# Minibinder design against a RidA family protein

The target is a RidA family protein from the Terrabacteria group.

Target sequence: MKECIGQKPRVPYSAAVKAGGFIFVSGQLPTDANGAVQGGIREQTALCLDKVKAILEEAGSSMDKVVKTTVYITDKADFAAMNEVYVQYFPENRPSRACVVAGLVIDAKIEIEAVALQ

Starting binder sequence: SRSFDFADDPELRARYKLFNSRRRPAGKGFSAEIRRIAAMPDGEEALRALSALLSSSAQASIPMSLLFYLAGRLGRSGVERVLERMR

Folding the sequences together gives this model.
């Protein structure tokens, strides 16, 4: 059974999908309420992870139920600073992770997607 | 050697965790207001709007990204003012 969360008519994806005992959270970009990207890698990492957190909480889950993250950064020099923020969200029983350098579809330093237990 | 960075301040991080430890997860309306506040260009205006929001919606947790926003606009004191007022 598949349940789509946060589906909107004008975007071709859901914020998250519940299926098979998991919640799959779409990649979060660090855009503010006006669609702007502000700050450096630390601010952008925090915003992406807070968006993941909010989506999980709306779905009845939580950050401590995350089992997998994928982190896309645009510059490998940002890896250490990203980690300094990231660990604040996963202090114990940390999820598995891939972190790769990739281009993003907007002018941002980072995108994060996650998979959590329901 | 570096300018103020909330992520590198273990005392402020501990105060943030304590601040949120007695608060419930934010609902959609509260979260939407936080996002609007964190998009304001003026940090003092944002802090006034946040204080008003927290007075009317006490007990909701705040996201760490809000503290990064305040630190960028107002420095360490902006973060301290939120955490002290909303203990």
């Amino acid at each position: 059974m598949k349940e789509c969360i946060g589906q909107k008519p004008r975007v071709p994806y859901s914020a998250a999908v519940k299926a098979g005992g998991f919640i799959f959270v779409s990649g979060q970009l660090p855009t503010d309420a006006n669609g702007a990207v502000q700050g450096g890698i630390r601010e952008q990492t925090a915003l992406c992870l807070d968006k993941v957190k909010a989506i999980l909480e709306e779905a009845g889950s939580s950050m401590d139920k995350v089992v997998k993250t994928t982190v896309y950064i645009t510059d490998k020099a940002d890896f250490a600073a990203m980690n300094e923020v990231y660990v604040q969200y996963f202090p114990e029983n940390r999820p598995s992770r891939a972190c790769v350098v990739a281009g993003l579809v907007i002018d941002a330093k980072i995108e994060i997607e996650a998979v959590a237990l329901q | 050697s570096r300018s103020f960075d909330f992520a590198d301040d273990p005392e402020l991080r501990a105060r943030y965790k304590l601040f949120n430890s007695r608060r419930r997860p934010a609902g959609k309306g509260f979260s939407a207001e936080i996002r609007r506040i964190a998009a304001m260009p003026d940090g003092e205006e944002a802090l006034r709007a946040l204080s008003a929001l927290l007075s009317s919606s006490a007990q909701a947790s705040i996201p760490m990204s809000l503290l990064f926003y305040l630190a960028g606009r107002l420095g360490r004191s902006g973060v301290e003012r939120v955490l002290e007022r909303m203990r």

All structures and binding outcomes here are computed predictions, not measurements.

## The target's D32 loop and the helix around D50

Step 1 makes the binder replacements A39Y+S65R. A39 rests against the target's D32 and A33, while S65 lies against the target's A46, L47 and D50, hydrogen bonding to D50 through both backbone and side chain. The pair is computed to be strongly unfavorable, and no reliable pose emerges. Both small residues become bulky, so crowding is plausible at either site.

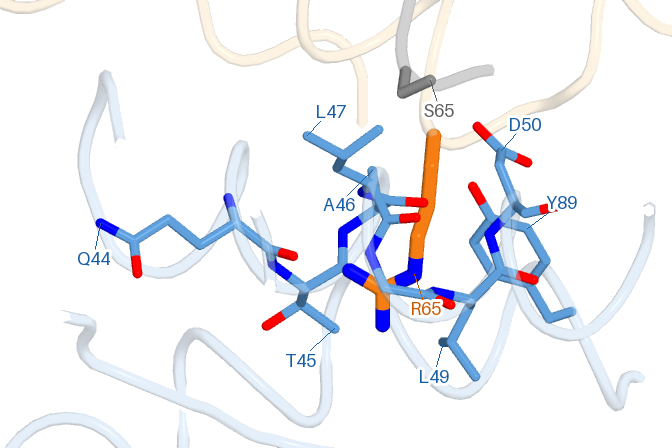
S65R laid onto the earlier pose near target A46, L47, D50 and Y89, with the old side chain gray, the new one orange and target residues blue. These views use one predicted model apiece and draw its polar contacts as dashes; the text follows the consensus of the predictions, so the two can differ.

Step 2 tries R2K+S65K on the starting design. The binder's R2 has no steady target contact, whereas S65 holds the hydrogen bonds to target D50. The variant ranks far worse and cannot be placed with confidence. Lysine could in principle pair with aspartate, but probably lacks room here; R2K is not tested alone.

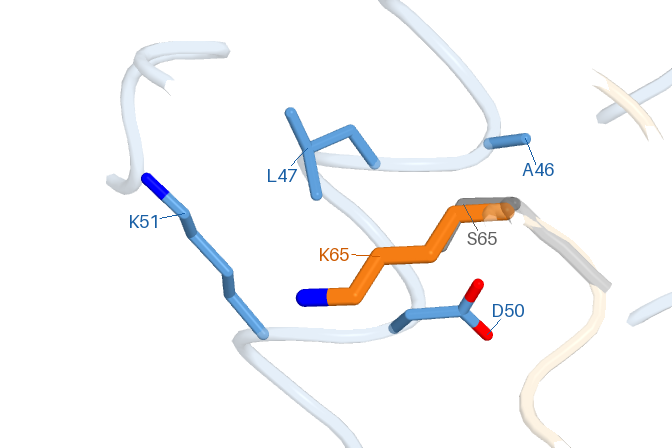
S65K laid onto the earlier pose, with target A46, L47, D50 and K51.

Step 3 makes A39M alone, changing the binder alanine that meets target D32 and A33. The modelled interface deteriorates sharply, leaving the pose uncertain. This loop of the target seems to approach too closely for even a flexible long side chain.

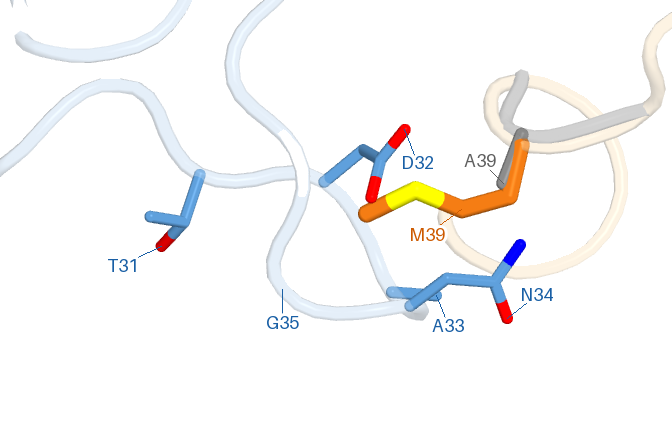
A39M laid onto the earlier pose, beside target residues T31 to G35.

## The contact with target Q38

In step 4, R73Y replaces the helix 4 arginine that hydrogen bonds to the target's Q38. The change is predicted to be severely damaging, with no dependable pose. Tyrosine can also donate a hydrogen bond, but its rigid ring may not reproduce arginine's reach and geometry.

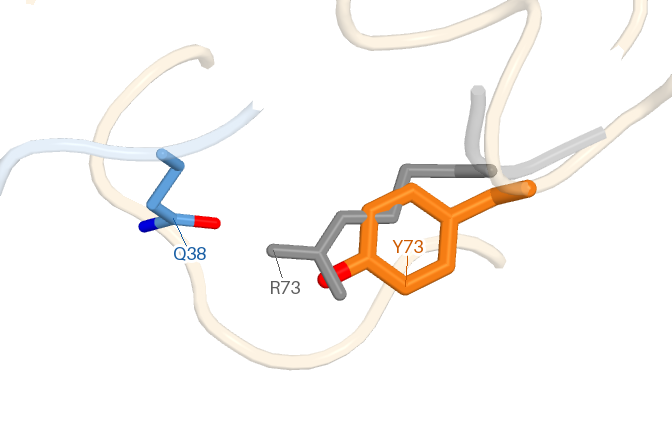
R73Y beside target Q38.

Step 5 combines R2K, at the binder position without a steady contact, with R73D, which changes the partner of target Q38. It ranks far below the starting design, still the best design so far, and its placement is unresolved. Aspartate is short and oppositely charged, so losing the Q38 bond is a reasonable explanation, though R2K may contribute.

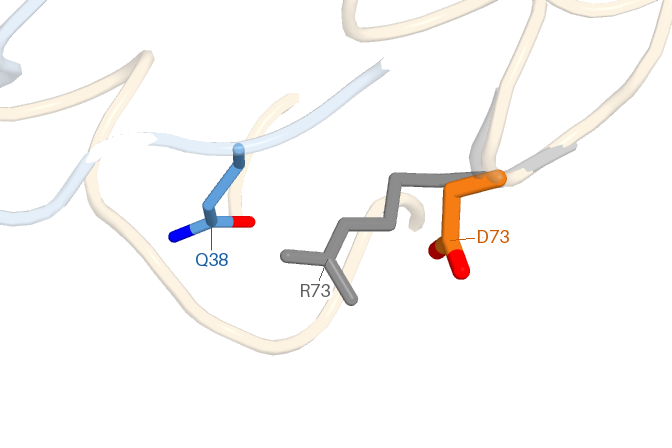
R73D beside target Q38.

## Around target R42 and E84

Step 6 makes D5N in a binder loop. D5 lies against the target's R42 and forms a salt bridge with it, but also sits near the like-charged target E84. The modelled interface improves, and D5N is carried forward. N5 stays against R42 and hydrogen bonds to both R42 and E84. The binder's A7 now meets E84, and its D8 is no longer close to that carboxylate. A neutral amide probably suits this spot because it can partner both charges without repelling either.

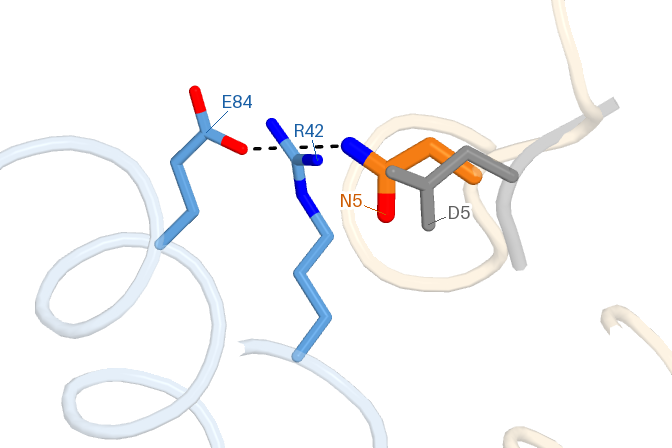
D5N with target R42 and E84.

Step 7 tests F68L, at the helix 4 phenylalanine nestled among target R42, E43, A46 and V85. Against the D5N design it is computed to be highly unfavorable, and no trustworthy pose results. Leucine is still hydrophobic, which suggests that the ring's size and flat shape matter.

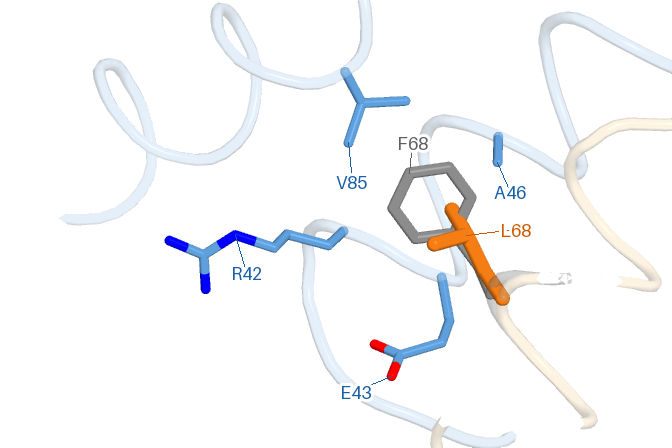
F68L among target R42, E43, A46 and V85.

With A7Y, step 8 changes the binder alanine that has come to rest on target E84. The design ranks much worse, without a well-defined pose. The loop may lie too near the target to admit an aromatic ring.

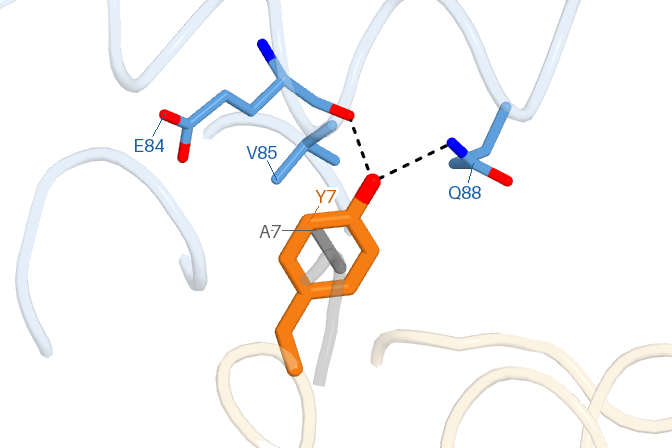
A7Y near target E84, V85 and Q88.

## Target D50 and the neighboring surfaces

Step 9 makes P63L+S65E. The binder's P63 only grazes target D50, while S65 hydrogen bonds to it. The pair is predicted to be very damaging, and the binder finds no reliable placement. Glutamate would bring extra bulk and a negative charge next to D50, and removing proline could also alter the loop leading into helix 4.

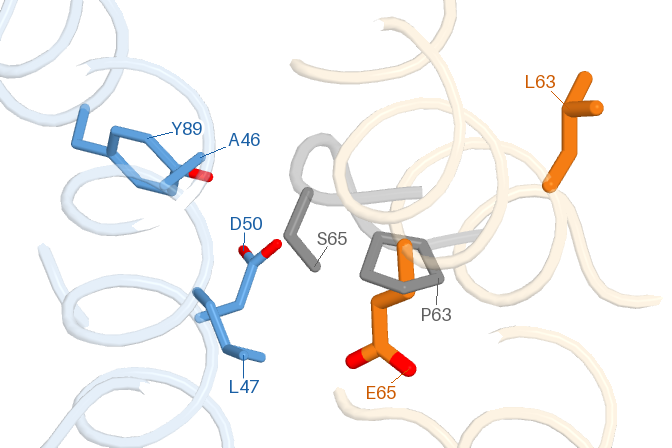
S65E and P63L laid onto the earlier pose, with target A46, L47, D50 and Y89.

Step 10 pairs A7R with R35Y. The binder's A7 contacts target E84, and its R35, in helix 2, brushes target A33. The modelled interface deteriorates greatly, with the pose in doubt. Arginine looks complementary to E84, but may be too large, as tyrosine seems to be at position 7. The share due to R35Y is unknown.

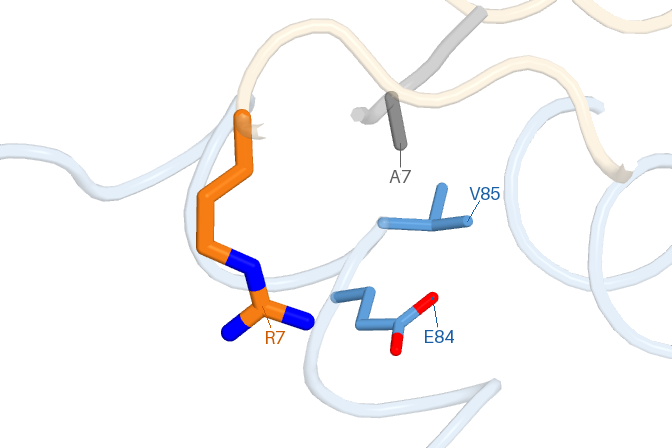
A7R laid onto the earlier pose near target E84 and V85.

Step 11 tries A39H, where the binder's alanine now contacts target D32. It ranks far worse and yields no credible pose. A polar ring fares as badly as methionine did, pointing to size as the likely limit.

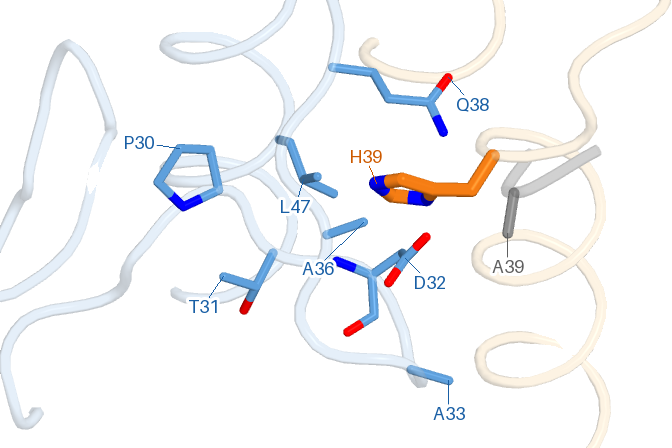
A39H near target P30, T31, D32, A33, A36, Q38 and L47.

Step 12 makes R35N+S65V, changing the binder's light contact with target A33 and its serine against target A46, L47 and D50. The result is computed to be strongly unfavorable, with no settled pose. Valine is only modestly larger than serine, but it is branched and has no hydroxyl to offer D50. That could explain the loss, although R35N is not separated from it.

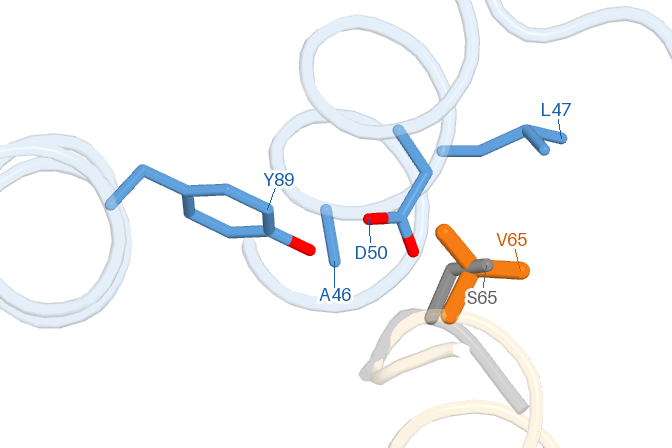
S65V laid onto the earlier pose, with target A46, L47, D50 and Y89.

## Target Q88 and the contacts across the site

Step 13 introduces R13M+A39G. The binder's R13, in helix 1, hydrogen bonds to target Q88, and A39 sits against target D32. The pair is predicted to be advantageous, and both replacements join D5N in the best design so far. M13 lies against Q88, while the binder's K17 takes up a hydrogen bond to it. G39 makes only faint contact with target D32, N34 and Q38. Methionine may add nonpolar contact while lysine covers the polar one, but neither replacement is tested alone.

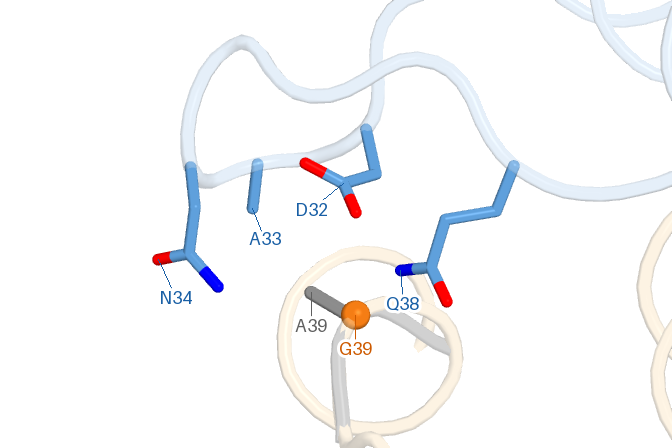
A39G near target D32, A33, N34 and Q38.

Step 14 tests M64R+F68Y in helix 4. M64 leans on target Q88 and Y89 and makes a backbone hydrogen bond to target D50; F68 occupies the patch between target R42, E43, A46 and V85. The variant ranks far worse, and its pose is unreliable. Both replacements add polarity where nonpolar side chains fitted, and either could be responsible.

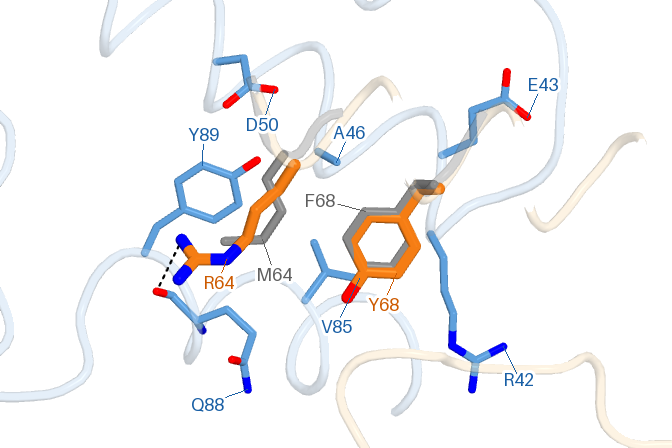
F68Y and M64R with target R42, E43, A46, D50, V85, Q88 and Y89.

Step 15 makes N5R+Y69N. The binder's N5 bridges target R42 and E84, and its Y69 just reaches target E43. The modelled interface deteriorates badly, leaving no convincing pose. Arginine at position 5 could be repelled by R42, mirroring aspartate's conflict with E84. Y69N may also remove support within the binder.

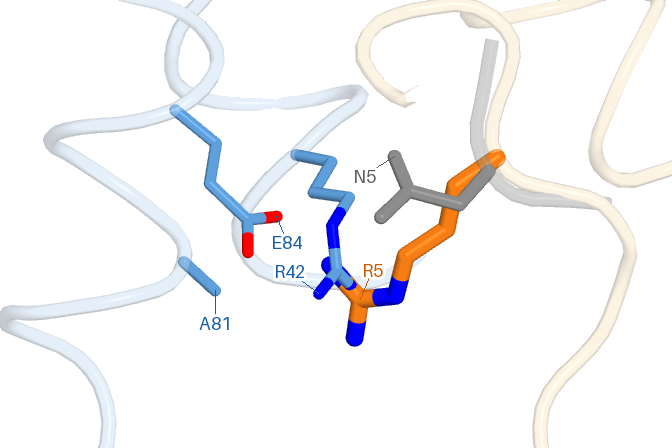
N5R laid onto the earlier pose near target R42, A81 and E84.

Step 16 combines R35M+G39A. The binder's R35 skims target A33, and G39 lightly meets target D32, N34 and Q38. This is computed to be favorable, and both replacements are kept. M35 settles against target L47, and the restored A39 regains its contact with D32. Methionine plausibly gives the leucine a hydrophobic partner, while alanine generally supports a helix better than glycine, so either may help.

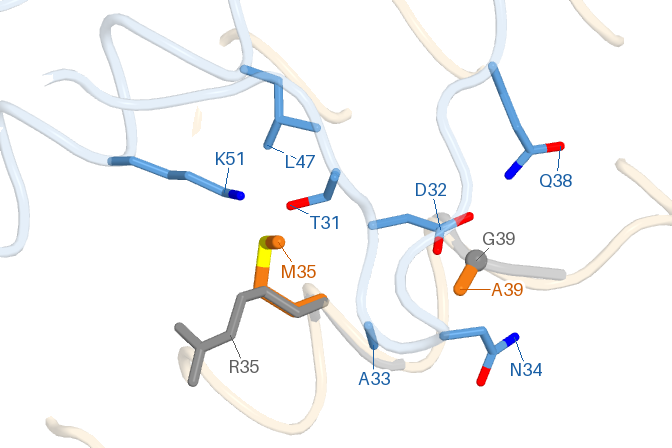
G39A and R35M with target residues T31 to N34, Q38, L47 and K51.

Step 17 tries M13H+R73E, changing the binder's methionine against target Q88 and its arginine bonded to target Q38. The design ranks much worse than the best design so far. Neither new residue keeps a steady target contact, and the pose shifts: the binder's N5 loses target R42, and its A7 loses target E84. Giving up contacts in two separate regions may let the whole binder slip.

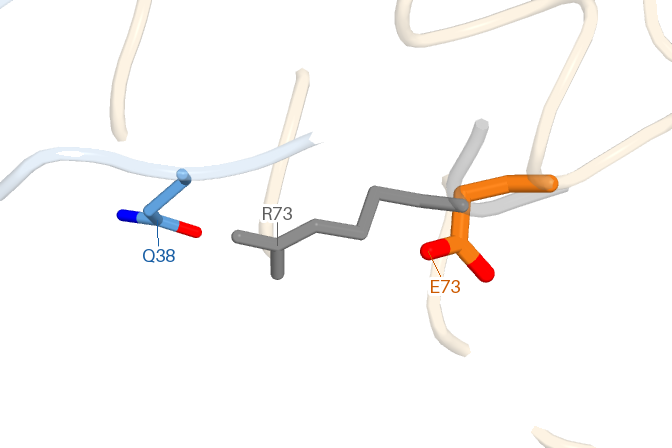
R73E beside target Q38.

## The resulting design

The best design overall comes from step 16 and carries D5N+R13M+R35M, with position 39 back at alanine. It ranks far better than the start, and its predicted interface is confident.

Final binder sequence: SRSFNFADDPELMARYKLFNSRRRPAGKGFSAEIMRIAAMPDGEEALRALSALLSSSAQASIPMSLLFYLAGRLGRSGVERVLERMR

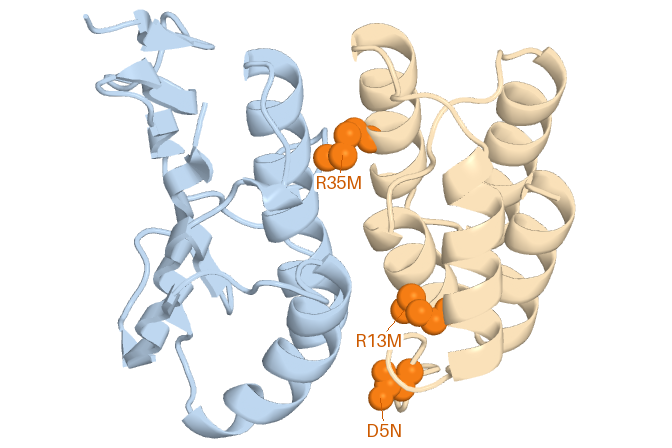
The whole final complex, with the target pale blue, the binder pale orange and the side chains that differ from the start as orange spheres.

## What the target wants from a binder

The predictions favor keeping the binder's helix 4 contacts: M64 against target Q88 and Y89, a small hydroxyl at S65 for target D50, the F68 ring by target A46 and V85, and R73 reaching target Q38. The evidence is most direct for F68 and R73, since M64 and S65 are changed only in pairs.

Around these, they favor a neutral hydrogen-bonding amide at binder position 5, between target R42 and E84. Methionines at binder positions 13 and 35 appear to suit target Q88 and L47, though each arrives with another replacement. The binder's K17 hydrogen bond to target Q88 and its K28 salt bridge with target E58 are present but untested.

The models argue against bulk at binder positions 7 and 39, and probably 65, and against adding a charge just because an opposite one is nearby. Available room and the other neighboring charges appear to matter more.